# A nanobody against a STAS domain from Nocardia terrae

Our starting design was a nanobody of 126 residues, and its target was a STAS domain-containing protein from Nocardia terrae, possibly just one domain of that protein. The design had no confidently predicted way of sitting on the target, so we began without a dependable picture of the interface.

Target sequence: MKALVPIMITSRSARDQLSAAAISSNQPPRCAFTGELDICNCDSFRAQLSDSLPIGGALVVDLHAVTFFSLNALQVLLEVQRLAEVRQCDLMVVGSRCVDRVLDVTGAAAEFTLLHYIPN

Starting nanobody: EVQLLESGGGLVQAGDSLRLSCAASGRISRIYAMGWFRQAPGKEREFVAAIDLLIGSTYYADSVKGRFTISRDNAKNTVYLQMNSLKPEDTAIYYCAAKVILPRGQRTEFDDYDYWGQGTQVTVSS

Predicted complex (target, then binder):
Amino acid sequence: MKALVPIMITSRSARDQLSAAAISSNQPPRCAFTGELDICNCDSFRAQLSDSLPIGGALVVDLHAVTFFSLNALQVLLEVQRLAEVRQCDLMVVGSRCVDRVLDVTGAAAEFTLLHYIPN
Amino acid sequence: EVQLLESGGGLVQAGDSLRLSCAASGRISRIYAMGWFRQAPGKEREFVAAIDLLIGSTYYADSVKGRFTISRDNAKNTVYLQMNSLKPEDTAIYYCAAKVILPRGQRTEFDDYDYWGQGTQVTVSS
């Protein structure tokens, strides 16, 4: 059984106590996902990305903890990329080994701005 | 091209504090992460700390957690490493590094930083 553990990360709500105005005021929203992205959860994947996608600005789609990335999930990501272009939003994708593999074998890597996870 | 310039290194006693600065110049608009690495004589370069400039998340090597703090000044395109409770083991050349957003479809290998400074020496005497 595959489970989607979606984490919606809003850029600002927890940061009032930090008083680091330069950091909190410039952060784009980030959507983070873990586990497997397949046909069983692609509707949820699509809904969360679409709901998070702003008009203008940017959205970070963080897939670094994704362990399986299906062609169905790739189609969702491509649809969201096209929507981002309509909304003039910079969509940025943080990949993982499996996500990068799917992008490479399908030739879809050219469609995305790809960022590297900042490891420790 | 991006240029990174470290400053703030020096000789201090164990237990002291020191703050390093890394000023970025040139085509800096596409920098999305900056970090600090260090290299002691005879050892491999190791990760110290990094900051994601898009969302503000910070990352630390286990050996420095609780003692070092990375931060940024958006107005000056400068990243800082505040180093507290310094130990002789912290003696090293400290390098600043930056990752940049590449054109669609381009990427480097994981853990690769695109630009590096020349380094600043930190020496902690016992």

Nothing here was measured: the structures were computed, and each change in binding reflects how a structure prediction model scored that variant's interface. Residues are numbered sequentially along each chain, without an antibody numbering scheme. Each trial made one edit to the best design so far, which we'll call the reference.

## The CDR3 loop

Trial 1 changed the nanobody's Gly105 to Gln, and the variant ranked lower than the starting design. Neither had a reliable pose, so there were no contacts to compare. Glycine can adopt backbone angles that other residues find costly, and the loop may have needed that freedom.

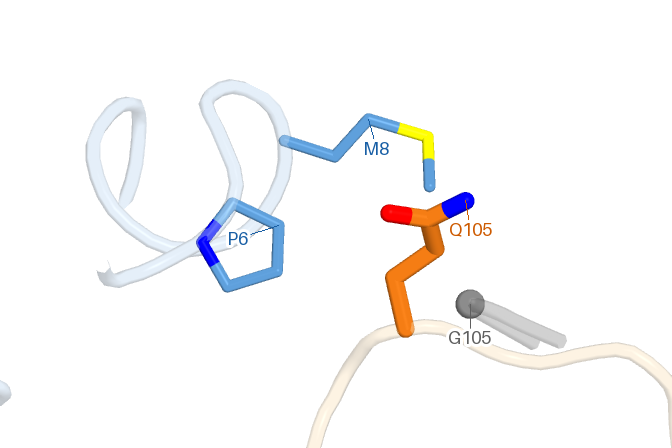
Gly105 to Gln near the target's Pro6 and Met8, with the old binder laid onto the new pose; close-ups show the old side chain in gray, the new one in orange and target residues in blue. In every panel, a dashed line is a polar contact in that particular model; the discussion ignores those that don't recur across predictions.

At the same position, trial 2 took Gly105 to Asp, and computed binding went down. The pose was still uncertain. With both a neutral amide and a shorter acid losing to glycine, one reading was that the position had little tolerance for a side chain.

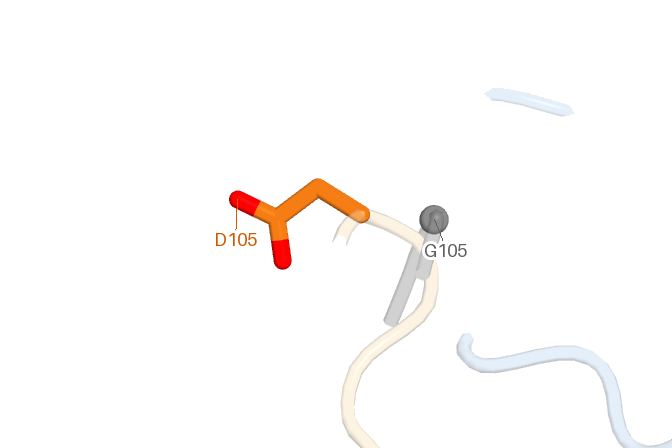
Gly105 to Asp, with the old binder laid onto the new pose and no target residue close enough to draw.

In trial 3, Ile101 to Phe was predicted to be harmful. The edit kept the position hydrophobic but replaced a compact, branched side chain with a broad ring. Shape may have mattered, though we had no trustworthy complex in which to check the fit.

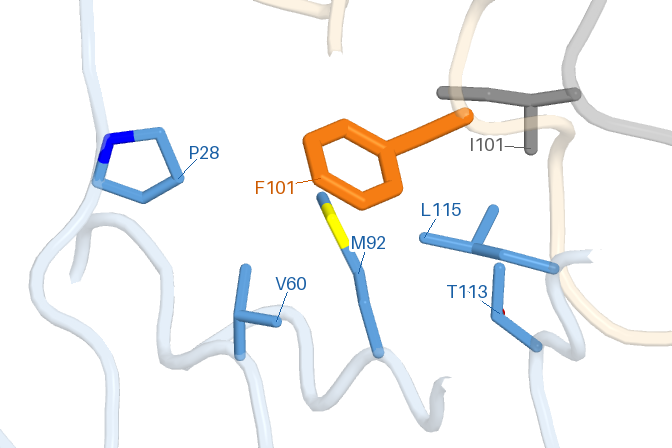
Ile101 to Phe, with the target's Pro28, Val60, Met92, Thr113 and Leu115.

Arg107 to Pro, in trial 4, was inferior by the score. Proline removed a positive charge and a backbone hydrogen-bond donor while also constraining the loop. With the binding mode unresolved, we couldn't separate those effects.

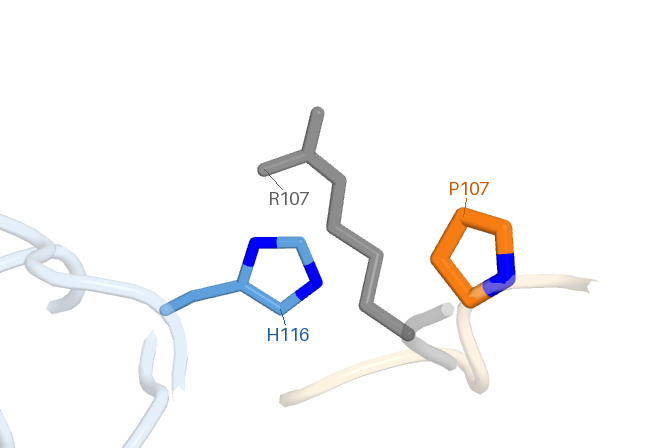
Arg107 to Pro near the target's His116, with the old binder laid onto the new pose.

Trial 5 changed Asp111 to Glu and was predicted to be harmless, ranking about level with the reference. The side chain kept its charge and grew by one methylene group. No convincing pose emerged, and the edit was not kept.

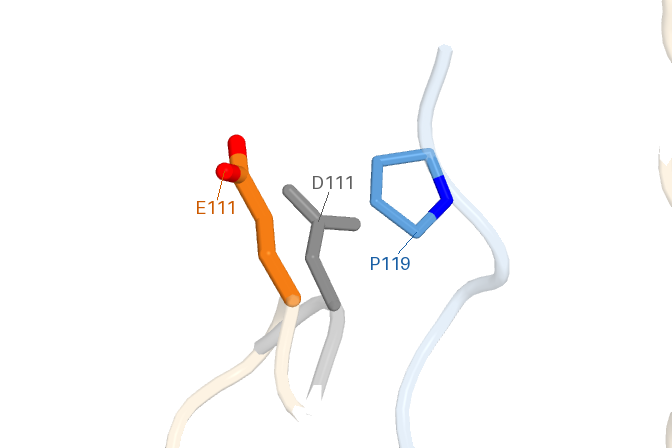
Asp111 to Glu, with the target's Pro119.

With Glu109 to Arg in trial 6, computed binding fell. Reversing the charge could have disturbed either the loop itself or its approach to the target, but the modelled placement was too uncertain to tell us which.

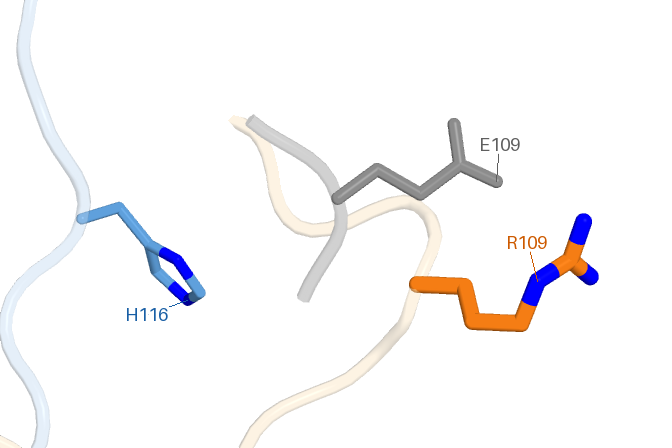
Glu109 to Arg, with the target's His116.

## Positions across the three loops

Trial 7 moved to CDR2, where Leu54 to Gln was expected to reduce affinity. A hydrophobic side chain became a polar one of broadly similar size. That hinted at a preference for nonpolar character, although again no dependable contacts backed it up.

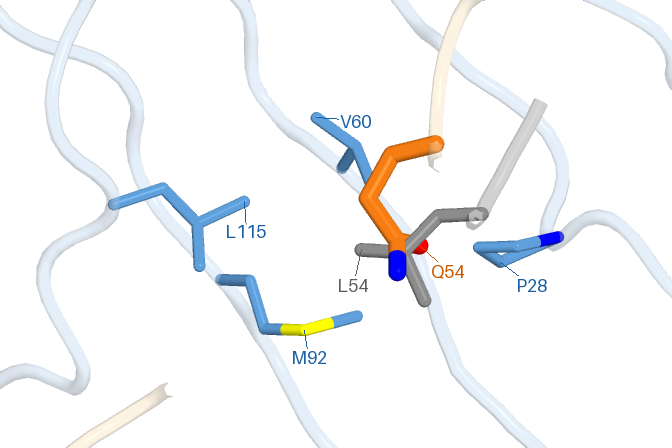
Leu54 to Gln, with the target's Pro28, Val60, Met92 and Leu115.

Back in CDR3, trial 8 changed Arg104 to Tyr, which ranked lower. An aromatic ring took the place of a long, flexible, positively charged side chain, and the nanobody's position on the target remained unsettled.

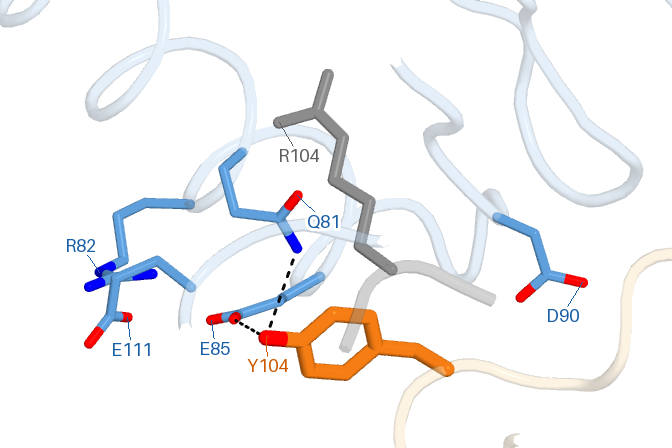
Arg104 to Tyr among the target's Gln81, Arg82, Glu85, Asp90 and Glu111, with the old binder laid onto the new pose.

Arg104 to Ser, in trial 9, was also predicted to be harmful, and it too gave no reliable pose. Serine and tyrosine differ greatly in size, but both gave up the positive charge, making that a plausible common cause.

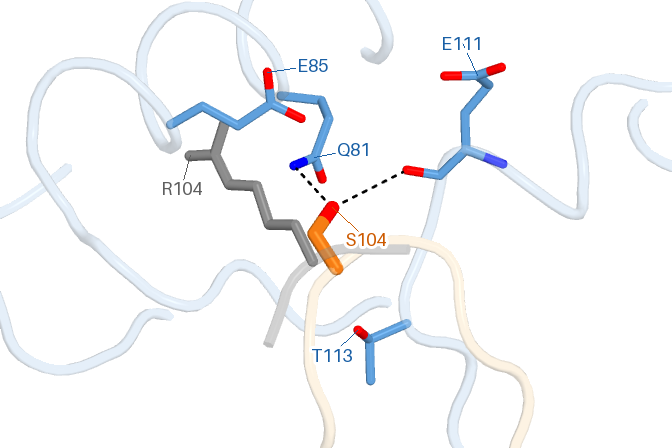
Arg104 to Ser among the target's Gln81, Glu85, Glu111 and Thr113, with the old binder laid onto the new pose.

Trial 10 changed Ala33 to Lys in CDR1, and the result was inferior by the score. A long, charged side chain may have been hard to accommodate where only a methyl group had been. There was no firm pose to confirm this, and the starting design remained the reference.

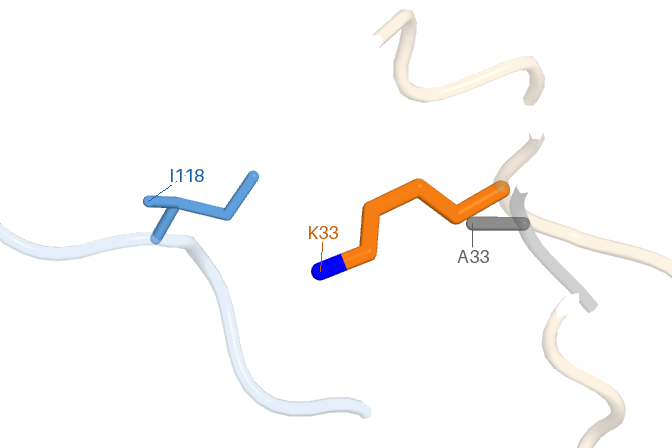
Ala33 to Lys, with the target's Ile118.

In trial 11, Arg104 to Lys ranked far higher and became the new reference. Where arginine had given no dependable pose, we now had a confident one. The nanobody's Lys104 formed a salt bridge with the target's Glu85, on a helix, and packed against its Glu111 and Phe112.

Lysine suited that setting because it offers a hydrocarbon stem for packing and a positive tip for pairing with an acid. The salt bridge was consistent with the losses for tyrosine and serine. But arginine is positive too, so charge could not be the whole explanation. Perhaps lysine's shorter reach and smaller tip fitted better than arginine's broad guanidinium group.

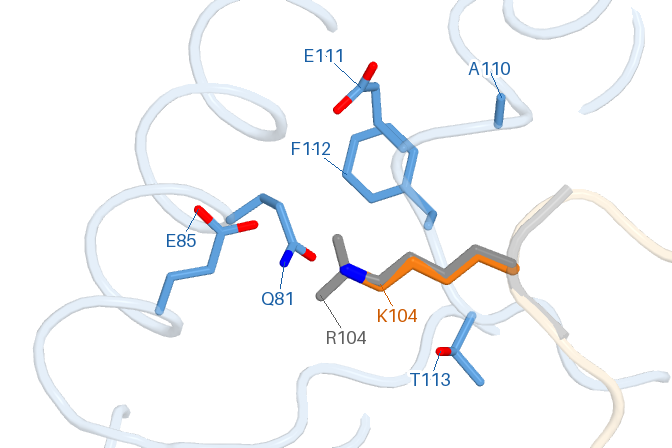
Arg104 to Lys, with the target's Gln81, Glu85, Ala110, Glu111, Phe112 and Thr113.

Trial 12 added Gln106 to Lys, and computed binding stayed about the same. Both side chains only grazed the target's Leu114, so the new charge had no evident partner. Elsewhere, the nanobody's Tyr59 picked up a contact with the target's Ile118, without a clear benefit. The reference kept Gln106.

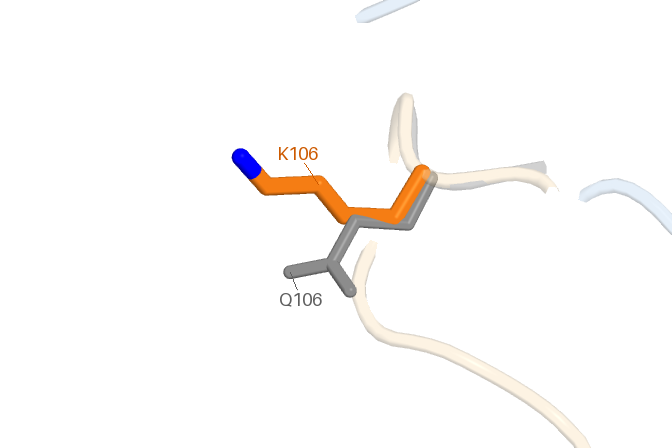
Gln106 to Lys, with no target residue close enough to draw.

## CDR2 and the target's surface around Pro28

In trial 13, Ile55 to Tyr was expected to enhance affinity, and it was carried forward alongside Lys104. Isoleucine had packed only against the target's Arg30. Tyrosine kept that contact, extended to Gln27, Pro28 and Val60, and made a hydrogen bond to the backbone of Pro28.

This patch combined a loop with neighboring strand residues, and tyrosine's chemistry seemed well matched to it: a flat ring can lie against proline and valine, while a hydroxyl can bond to exposed backbone. The pose also shifted. The nanobody's Tyr32 and Tyr59 came to rest against the target's Ile118, and its Lys99 gained a hydrogen bond to the backbone of the target's Tyr117. Part of the improvement may therefore have come from reseating the whole binder.

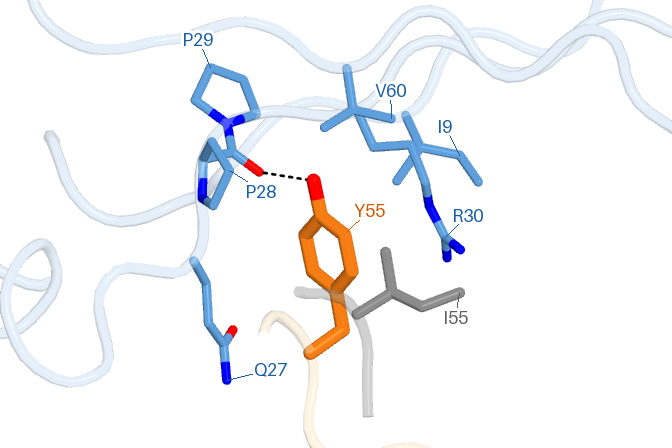
Ile55 to Tyr, with the target's Ile9, Gln27, Pro28, Pro29, Arg30 and Val60.

Next door, trial 14 changed Leu54 to Pro, and computed binding went down sharply. Leucine had only brushed the target's Ser25, Asn26 and Gln27, yet with proline the confident pose disappeared. Such light contacts hardly explained so large a loss. Proline may have distorted the loop that presented Tyr55, and since glutamine had also lost here earlier, leucine may have helped to support that loop. It stayed in the reference.

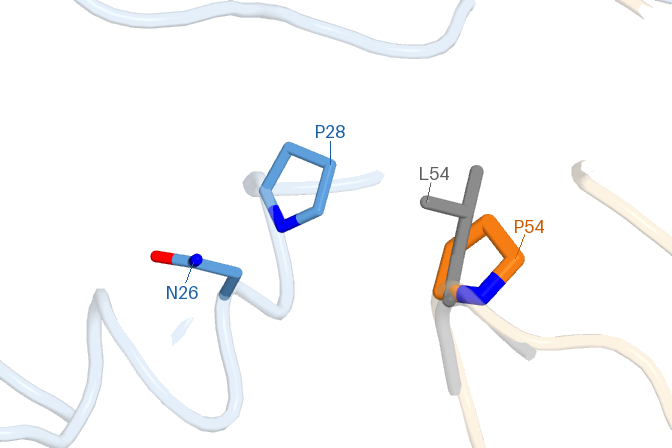
Leu54 to Pro near the target's Asn26 and Pro28, with the variant laid onto the earlier design's pose.

## The target's C-terminal stretch

Trial 15, Lys99 to Asn in CDR3, ranked lower and was dropped. Lysine had packed against the target's His116 and hydrogen-bonded to the backbone of Tyr117. Asparagine made only a glancing contact with His116 and lost the bond. The nanobody's Thr108 also lost its backbone hydrogen bond to His116. The shorter side chain probably lacked the reach to hold this part of the interface together.

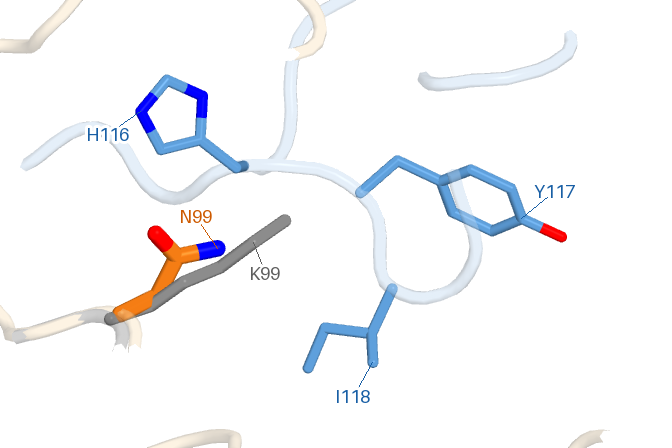
Lys99 to Asn, with the target's His116, Tyr117 and Ile118.

Ile101 to Leu, in trial 16, was predicted to be very harmful and was not kept. Isoleucine had packed against the target's Leu115, whereas the leucine variant had no reliable pose at all. These two side chains have the same atoms, but isoleucine branches closer to the backbone. Together with the earlier loss for phenylalanine, this suggested that the position needed a particular shape, either to meet Leu115 or to brace CDR3.

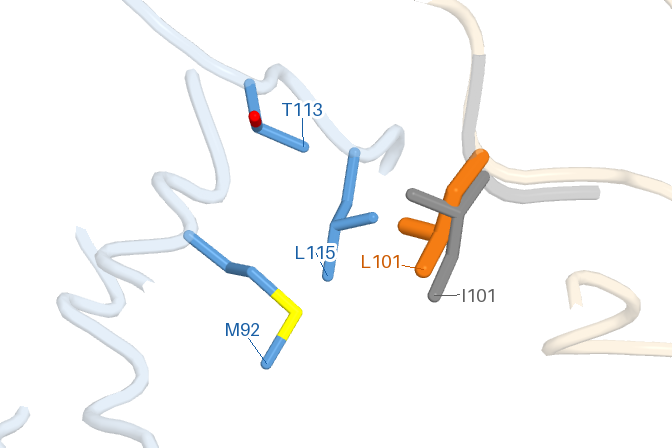
Ile101 to Leu, with the target's Met92, Thr113 and Leu115.

Trial 17 changed Tyr59 to Asp in CDR2. It was superior by the score and became the reference. Tyrosine had packed against the target's Ile118 and Pro119. Aspartate gave up Ile118, kept Pro119 and formed a hydrogen bond to the backbone of Asn120. A short carboxylate is a good acceptor for an exposed backbone amide, which may explain why it suited this site.

The pose shifted again. The nanobody's Ser57 gained a hydrogen bond to the backbone of the target's Ile118, and its Phe110 packed against Asn120. Meanwhile, Tyr32 lost its contact with Ile118, and Lys99 lost its bond to Tyr117. The gain seemed to reflect a better overall arrangement along this stretch, in which that Lys99 bond was dispensable.

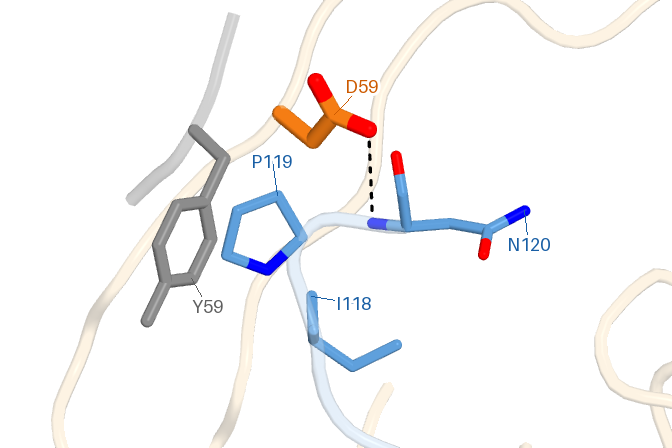
Tyr59 to Asp, with the target's Ile118, Pro119 and Asn120.

## The whole interface

The best design carried three edits: Arg104 to Lys, Ile55 to Tyr and Tyr59 to Asp. It ranked far higher than the start and had a confidently predicted interface, though whether it really binds is unknown.

Final nanobody: EVQLLESGGGLVQAGDSLRLSCAASGRISRIYAMGWFRQAPGKEREFVAAIDLLYGSTDYADSVKGRFTISRDNAKNTVYLQMNSLKPEDTAIYYCAAKVILPKGQRTEFDDYDYWGQGTQVTVSS

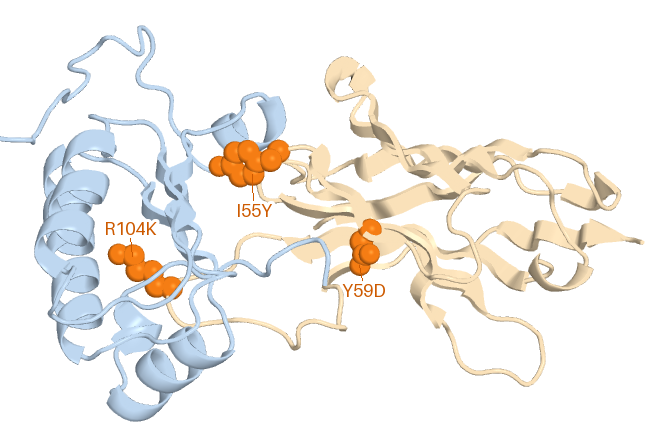
The final complex, with the target in pale blue, the binder in pale orange and the side chains that differ from the start as orange spheres.

So what did the predictions favor against this target? On its acidic helices, they favored positive side chains of the right shape. The nanobody's Lys104 paired with the target's Glu85, and its Arg107 paired with the target's Asp100 and Asp104 while packing against Leu114. Between those two nanobody residues, Gly105 made backbone hydrogen bonds with the target's Ala109 and Phe112. At the target's Pro28, Arg30 and Val60, the preference was for an aromatic side chain able to hydrogen-bond, supplied by Tyr55.

Along the target's Leu115 to Asn120, the predictions favored close packing combined with hydrogen bonds to the backbone. On the nanobody, Ile101 and Tyr32 met Leu115, the long Lys99 and aromatic Phe110 met His116, and the small Ala33 joined Asp52 against Ile118. Its Tyr32, Ser57, Asp59 and Thr108 supplied the hydrogen bonds.

The changes to avoid in the nanobody were proline at 54, a shortened side chain at 99, a reshaped one at 101, and loss of the positive charge at 104. Replacing Gly105, Arg107, Glu109 or Ala33 was also disfavored, though those edits were tried only before a confident pose existed. Above all, the predictions favored an exact fit of side-chain shape, with isoleucine over leucine at 101 and lysine over arginine at 104.